The target is a PqqD family protein from Bacillaceae. Its binding site combines an exposed strand with an adjoining helical surface, where hydrophobic side chains lie among charged ones.

Target sequence: MDKYIRNEQYDVTTNFDNEWIILNTDRFTVTKINDIGGFCWTLLKQPQSVHTLTQAIKQEYVEVNESIEKDIHHFLSELLTLNLINYAS

The binder is a 116-residue nanobody with the starting sequence: QVQLVESGGGLVRTGGSLRLSCAASGSSLTILRSKWYRQAPGLQREWIATILFGFFEAYASSVEGRFTGSRENEETVYLYLNNLEPEDTAVYYCEVLISETGRNYWGQGTQVTVSS

Computed backbone of the complex, before any changes:
């Protein structure tokens, strides 16, 4: 089971709406993470898997889409593409 | 069969705004993610935005603050183009991930032309 962790090399701030804003100056991108993504981003300070993130979301939120595990998989895949997370051992 | 319809392009003056639309046709479809690209004549296609609804949105620095992705409902997504410049002239493409199929689908593109 693959685990993932935040790439800590980028500056991270929050804005007025409590969104995480990540500037990737190597690729010239700005990423805003919120809602369920922001909850996951907080947890990714430590190694996480699709399973552990999915379980944490189910414990935190009252209504969770039945496809949430698949959505988390896509979320992590996109964050890898943006170089915002790495595989963890 | 999923079909995507792109619309909302056109001719605008510098400083103008447009709302691009990408709509999936079919029963009970959910667009989980939209990606937006643009291509000027003779150039390679350029990624400009990714929106994973409920999770994050990411933009190329050249469009950040001016372009914003959203959705009207589960089957229709938008890209708002504000404060347009002549350098934004291109054919704009959407690519969407449909949750139910797990597959990506491309629109045919829509022309945006920004005049000085």
């Amino acid at each position: 089971m693959d685990k993932y962790i935040r790439n800590e090399q980028y500056d991270v701030t929050t804005n007025f709406d409590n969104e995480w804003i990540i500037l990737n100056t190597d690729r010239f991108t700005v990423t805003k993470i919120n809602d369920i993504g922001g909850f996951c981003w907080t947890l990714l300070k430590q190694p996480q898997s699709v399973h552990t993130l999915t379980q944490a979301i189910k414990q935190e939120y009252v209504e969770v889409n039945e496809s949430i595990e698949k959505d988390i998989h896509h979320f992590l895949s996109e964050l890898l593409t943006l170089n915002l997370i790495n595989y963890a051992s | 069969q999923v079909q995507l319809v792109e619309s909302g392009g056109g001719l605008v003056r510098t400083g103008g705004s447009l709302r691009l639309s990408c709509a999936a046709s079919g029963s009970s479809l959910t667009i989980l993610r939209s990606k937006w690209y643009r291509q000027a004549p003779g150039l390679q296609r350029e990624w400009i935005a990714t929106i994973l609804f409920g999770f994050f949105e990411a933009y190329a620095s050249s469009v950040e603050g001016r372009f914003t992705g959203s959705r009207e409902n589960e089957e229709t997504v938008y890209l708002y183009l504000n404060n347009l410049e002549p350098e934004d002239t291109a054919v704009y493409y959407c690519e969407v991930l449909i949750s139910e199929t797990g597959r990506n689908y491309w629109g045919q593109g829509t022309q945006v032309t920004v005049s000085s």

All structures and changes in binding described here come from computation, not measurement. Residues are numbered sequentially along each chain, without an antibody numbering scheme.

In the starting design, the binder's CDR2 region runs along the target strand, with backbone hydrogen bonds to Val30, Lys32 and Asn34. Binder Phe55 and Phe56 lie against the helices, while Arg33 and Lys35 of CDR1 form salt bridges with target Glu78. Each mutant is compared with the parent sequence, meaning the best design up to that point.

Changing phenylalanine 56 to tyrosine in CDR2 is predicted to impair binding severely. Phe56 sits among target Thr31, Ile33, Phe75, Glu78, Leu79 and Leu82, whereas the mutant cannot be placed reliably on the target. The added hydroxyl is probably hard to accommodate in this largely hydrophobic pocket, although there are no dependable new contacts to confirm this.

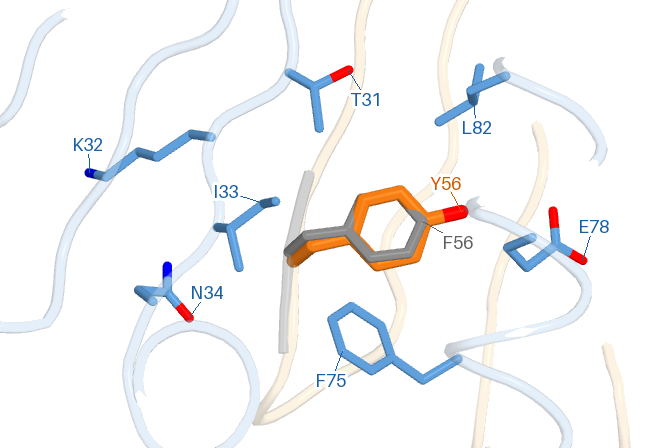
Phenylalanine 56 to tyrosine, with the old side chain in gray, the new one in orange and target residues, including Ile33, Phe75 and Leu82, in blue. Only one of the repeated predictions is pictured each time, with dashes for its possible hydrogen bonds; a bond that most other predictions lack is treated as absent in the text.

The mutant with phenylalanine 55 changed to tryptophan is predicted to associate more readily than the parent sequence. Trp55 keeps the backbone hydrogen bond to target Asn34 and the contacts with Ile36, Gly37, Asp71, Ile72 and Phe75, and also reaches Ile68. Binder Leu52 gains contact with target His74, while binder Leu32 loses Asp71 and His74. The larger ring appears to cover this hydrophobic patch more fully, and the substitution is carried forward.

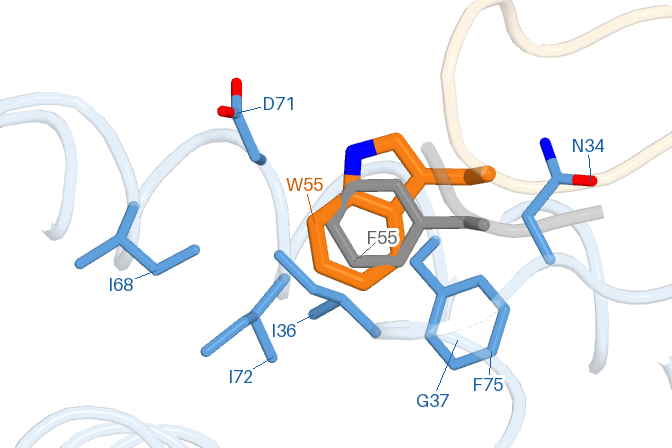
Phenylalanine 55 to tryptophan, with target residues including Ile36, Ile68, Ile72 and Phe75.

If leucine 52 is changed to valine in CDR2, the target is expected to find the binder a looser partner. Leu52 rests against target His74 and Phe75, while Val52 meets His74 and Glu78. The shorter side chain seems to trade a useful aromatic neighbor for a less suitable acidic one.

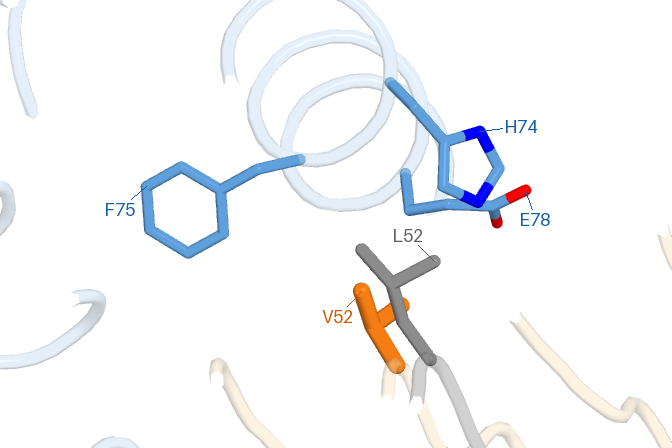
Leucine 52 to valine, with target His74, Phe75 and Glu78.

The predicted effect of serine 99 to tyrosine, in CDR3, is neutral. Ser99 only grazes target Lys70, whereas Tyr99 lies against Ser67 and Lys70 and makes a backbone hydrogen bond to the latter. Binder Leu52 loses target His74, which may offset these gains. The substitution is not retained.

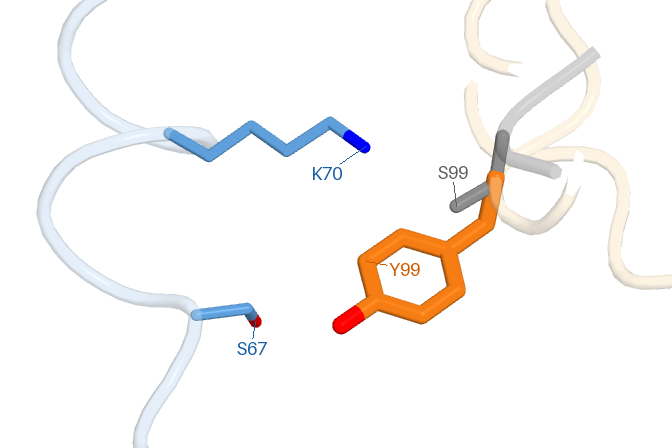
Serine 99 to tyrosine, with target Ser67 and Lys70.

With alanine 58 changed to threonine in CDR2, modelled binding deteriorates. Thr58 preserves alanine's contacts with target Thr31 and Leu82 and adds hydrogen bonds to Thr31 and the Val30 backbone. However, binder framework residue Trp47 loses contact with target Leu82, suggesting that the branched side chain disturbs a close fit by more than its hydrogen bonds repay.

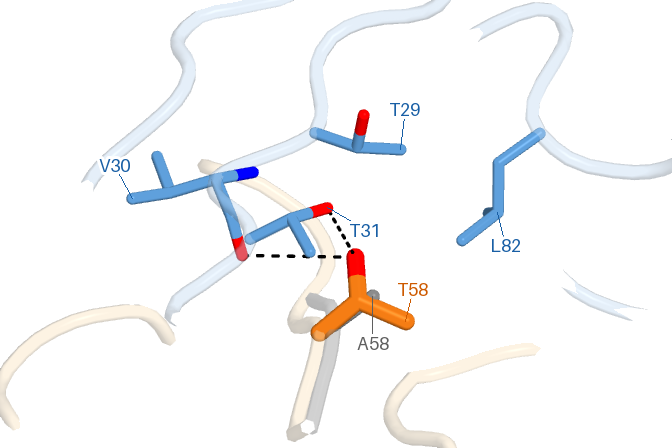
Alanine 58 to threonine, with target Thr29, Val30, Thr31 and Leu82.

Changing lysine 35 to arginine in CDR1 has no net effect on computed binding. Either residue forms a salt bridge with target Glu78, so the shared positive charge may matter more than shape. Binder Gly54 gains a backbone hydrogen bond to target Asn34, and binder Trp55 loses target Ile72. The parent sequence keeps lysine.

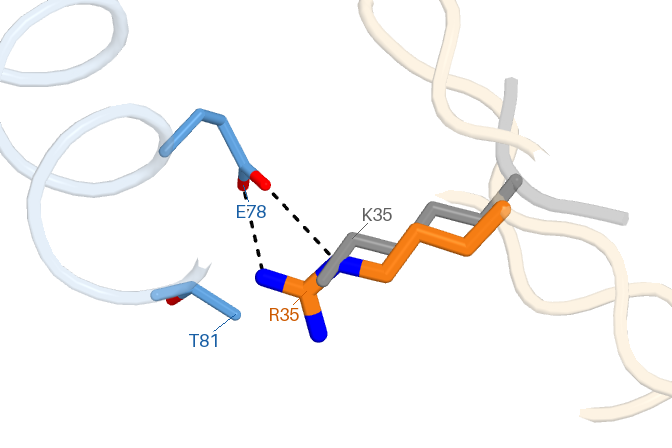
Lysine 35 to arginine, with target Glu78 and Thr81.

The alanine 58 to glycine mutant is predicted to associate far less readily than the parent sequence. Alanine's methyl group nestles against target Thr31 and Leu82, but glycine only brushes Val30 and Thr31. Removing the methyl probably leaves a gap and may make the binder strand more flexible.

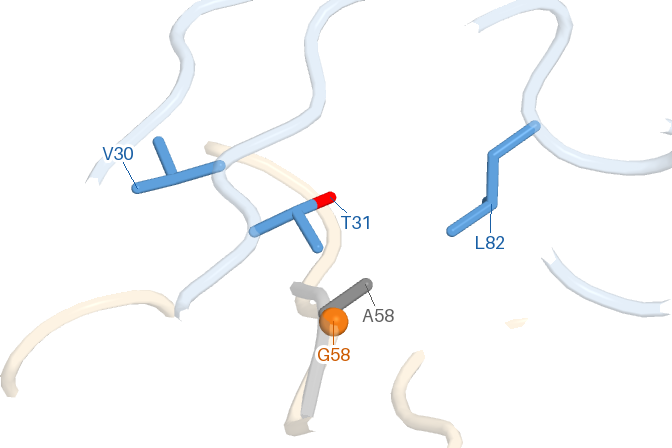
Alanine 58 to glycine, with target Val30, Thr31 and Leu82.

If serine 99 is changed to proline, the binder is expected to remain an essentially unchanged partner. Serine's marginal contact with target Lys70 gives way to no persistent contact, while binder Leu32 regains target His74. Together with the tyrosine result, this suggests that the side chain at position 99 contributes little. Serine stays.

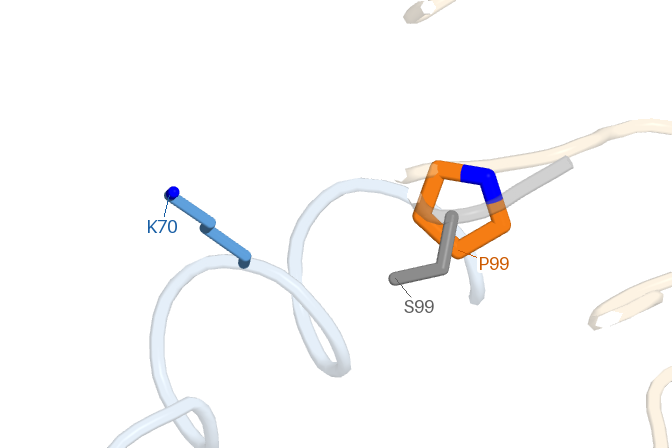
Serine 99 to proline, with target Lys70.

The computed effect of glutamate 57 to aspartate, in CDR2, is neutral. Both residues pair with target Lys32 through a hydrogen bond between backbones, which shortening the acidic side chain need not disturb. The parent sequence is unchanged.

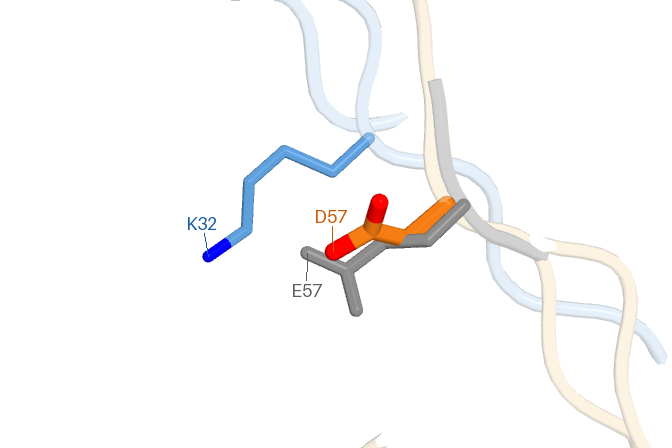
Glutamate 57 to aspartate, with target Lys32.

With asparagine 104 changed to serine in CDR3, predicted binding improves. Neither residue makes lasting contact with the target, so the contacts do not explain the gain. Ser104 joins Trp55 in the parent sequence.

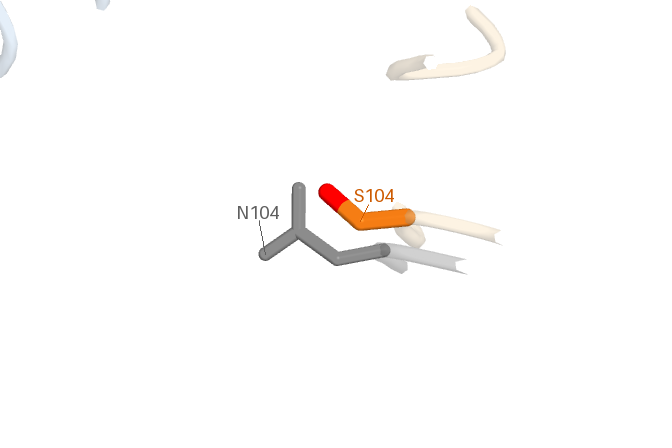
Asparagine 104 to serine, with no target residue near enough to be drawn.

Changing alanine 58 to phenylalanine greatly impairs predicted binding. Alanine fits against target Thr31 and Leu82, but no trustworthy bound arrangement emerges for the mutant. A plausible reading is that the aromatic ring is much too large for the space that the methyl group occupies.

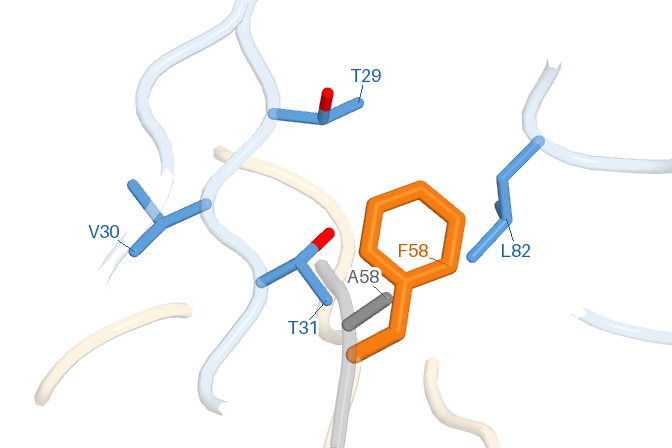
Alanine 58 to phenylalanine, with target Thr29, Val30, Thr31 and Leu82.

The tyrosine 59 to arginine mutant, altered in CDR2, is expected to associate less readily than the parent sequence. The backbone hydrogen bond with target Val30 survives, although one from binder Ser99 to target Lys70 is lost. Tyrosine may help support the binder strand, but the local contacts do not establish a cause.

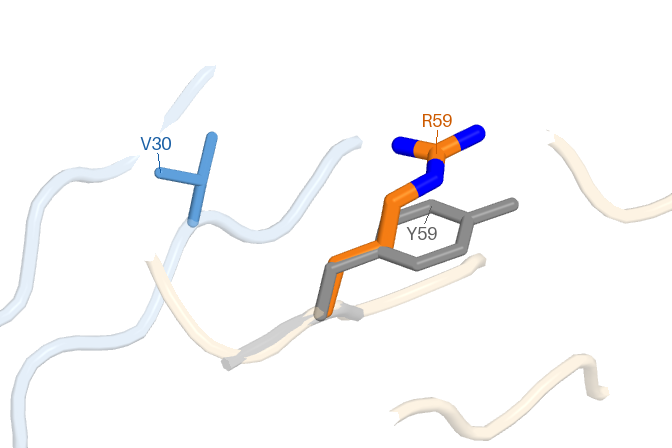
Tyrosine 59 to arginine, with target Val30.

If tyrosine 59 is changed to serine, the binder becomes a looser partner in the prediction. Backbone pairing with target Val30 again persists, and no contact is lost elsewhere. A small polar residue thus fares poorly as well, which points to the missing tyrosine more than to arginine's charge or length.

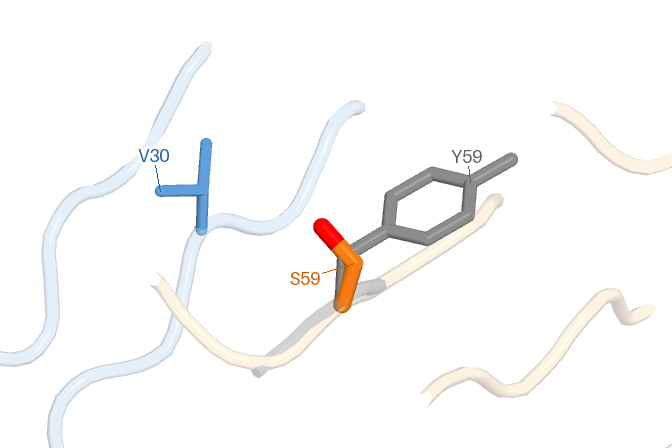
Tyrosine 59 to serine, with target Val30.

The predicted effect of alanine 58 to threonine, now in the parent sequence carrying Ser104, is strongly negative. Thr58 again keeps contact with target Thr31 and Leu82 and adds hydrogen bonds to Thr31 and the Val30 backbone. Binder Trp47 again loses target Leu82, and this time binder Leu52 also loses target His74, consistent with crowding that unsettles the wider interface.

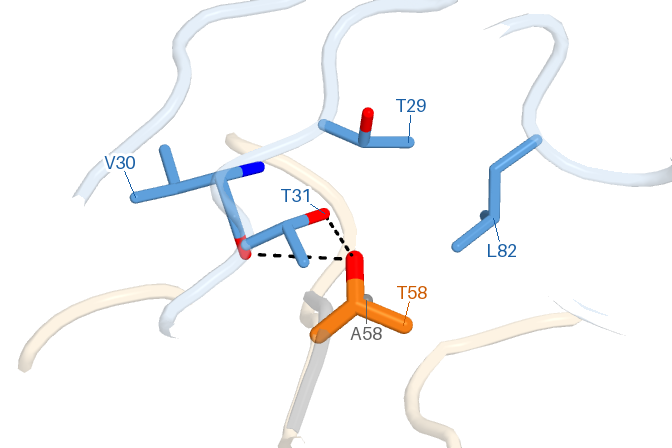
Alanine 58 to threonine, shown with target Thr29, Val30, Thr31 and Leu82.

With alanine 58 changed to isoleucine, computed binding deteriorates sharply. Ile58 touches target Thr29 as well as Thr31 and Leu82, but binder Arg33, Trp47 and Phe56 lose their close packing with target Glu78, Leu82 and Thr31, respectively. Even hydrophobic bulk appears to wedge the surrounding surfaces apart.

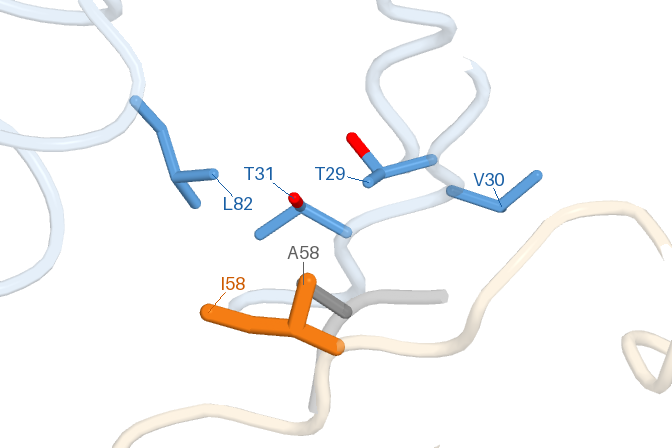
Alanine 58 to isoleucine, with target Thr29, Val30, Thr31 and Leu82.

Changing tyrosine 59 to leucine impairs modelled binding. Leu59 maintains the backbone pairing with target Val30, while the hydrogen bond from binder Ser99 to target Lys70 disappears. That loss cannot explain all the results at position 59, since the serine mutant does not share it. Tyrosine seems to supply something that hydrophobicity alone does not replace.

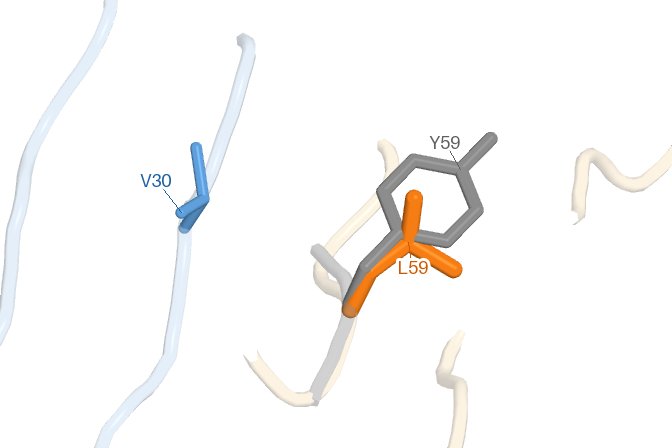
Tyrosine 59 to leucine, with target Val30.

The glycine 102 to glutamate mutant, altered in CDR3, is predicted to associate more readily than the parent sequence. Gly102 has no stable target contact, whereas Glu102 lies along target Lys70, forms a salt bridge with it and hydrogen bonds to His74. This complementary charge apparently outweighs the loss of binder Ser99's backbone hydrogen bond to Lys70. The substitution is carried forward.

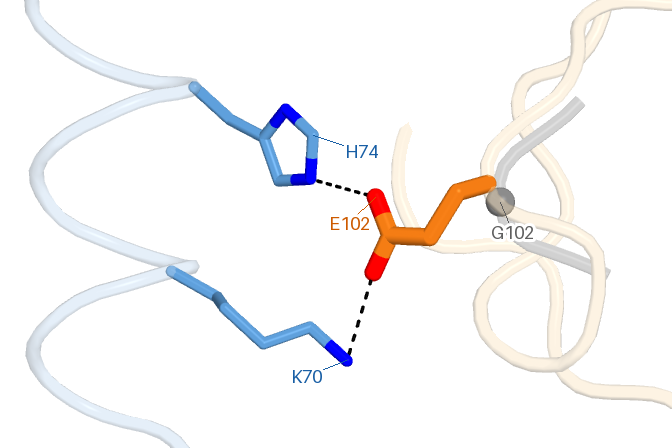
Glycine 102 to glutamate, with target Lys70 and His74.

If alanine 58 is changed to arginine, the target is expected to find the binder a much looser partner. Arg58 still meets target Thr31 and Leu82, and binder Ser99 recovers its hydrogen bond to target Lys70. However, target Glu78 loses its salt bridge with binder Lys35 and its packing with Arg33, and binder Trp47 parts from target Leu82. Crowding is again the likely cause.

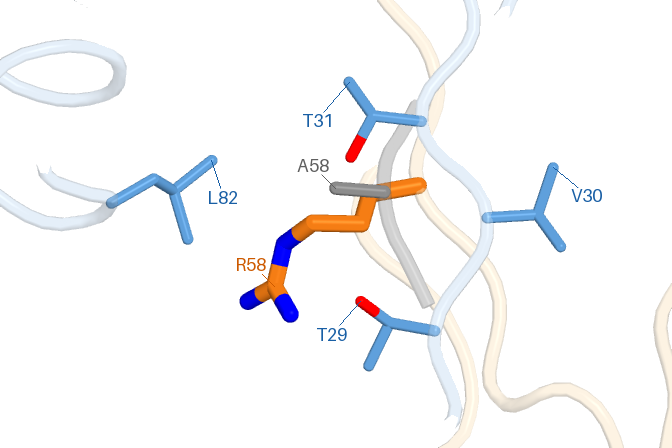
Alanine 58 to arginine, with target Thr29, Val30, Thr31 and Leu82.

The best design combines phenylalanine 55 to tryptophan, asparagine 104 to serine and glycine 102 to glutamate. It is predicted to bind far better than the starting design, and its interface is modelled with confidence.

Final sequence: QVQLVESGGGLVRTGGSLRLSCAASGSSLTILRSKWYRQAPGLQREWIATILFGWFEAYASSVEGRFTGSRENEETVYLYLNNLEPEDTAVYYCEVLISETERSYWGQGTQVTVSS

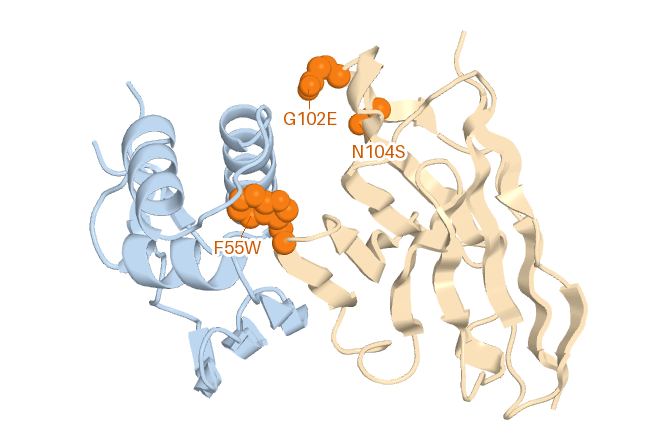
The whole final complex, with the target in pale blue, the binder in pale orange and the substituted side chains as orange spheres.

Against this target, the predictions favor a binder whose CDR2 pairs with the exposed strand through the backbones of positions 57 and 59 and presents hydrophobic side chains to the helices. Tryptophan is preferred at 55, phenylalanine at 56 and leucine at 52, all touching target Phe75. Alanine suits position 58 better than every alternative tried, and it shares target Leu82 with binder Trp47. The favored charges are positive at binder positions 33 and 35, facing target Glu78, and negative at 102, facing target Lys70 and His74. Binder Tyr59 and Ser104 are also preferred, for reasons the contacts leave open.

The predictions disfavor adding a hydroxyl to binder Phe56, shortening Leu52, replacing Tyr59 with arginine, serine or leucine, and making Ala58 either smaller or larger. They tolerate arginine at 35, aspartate at 57 and tyrosine or proline at 99, without a clear gain. New contacts appear most useful where they leave the close fit around CDR2 intact.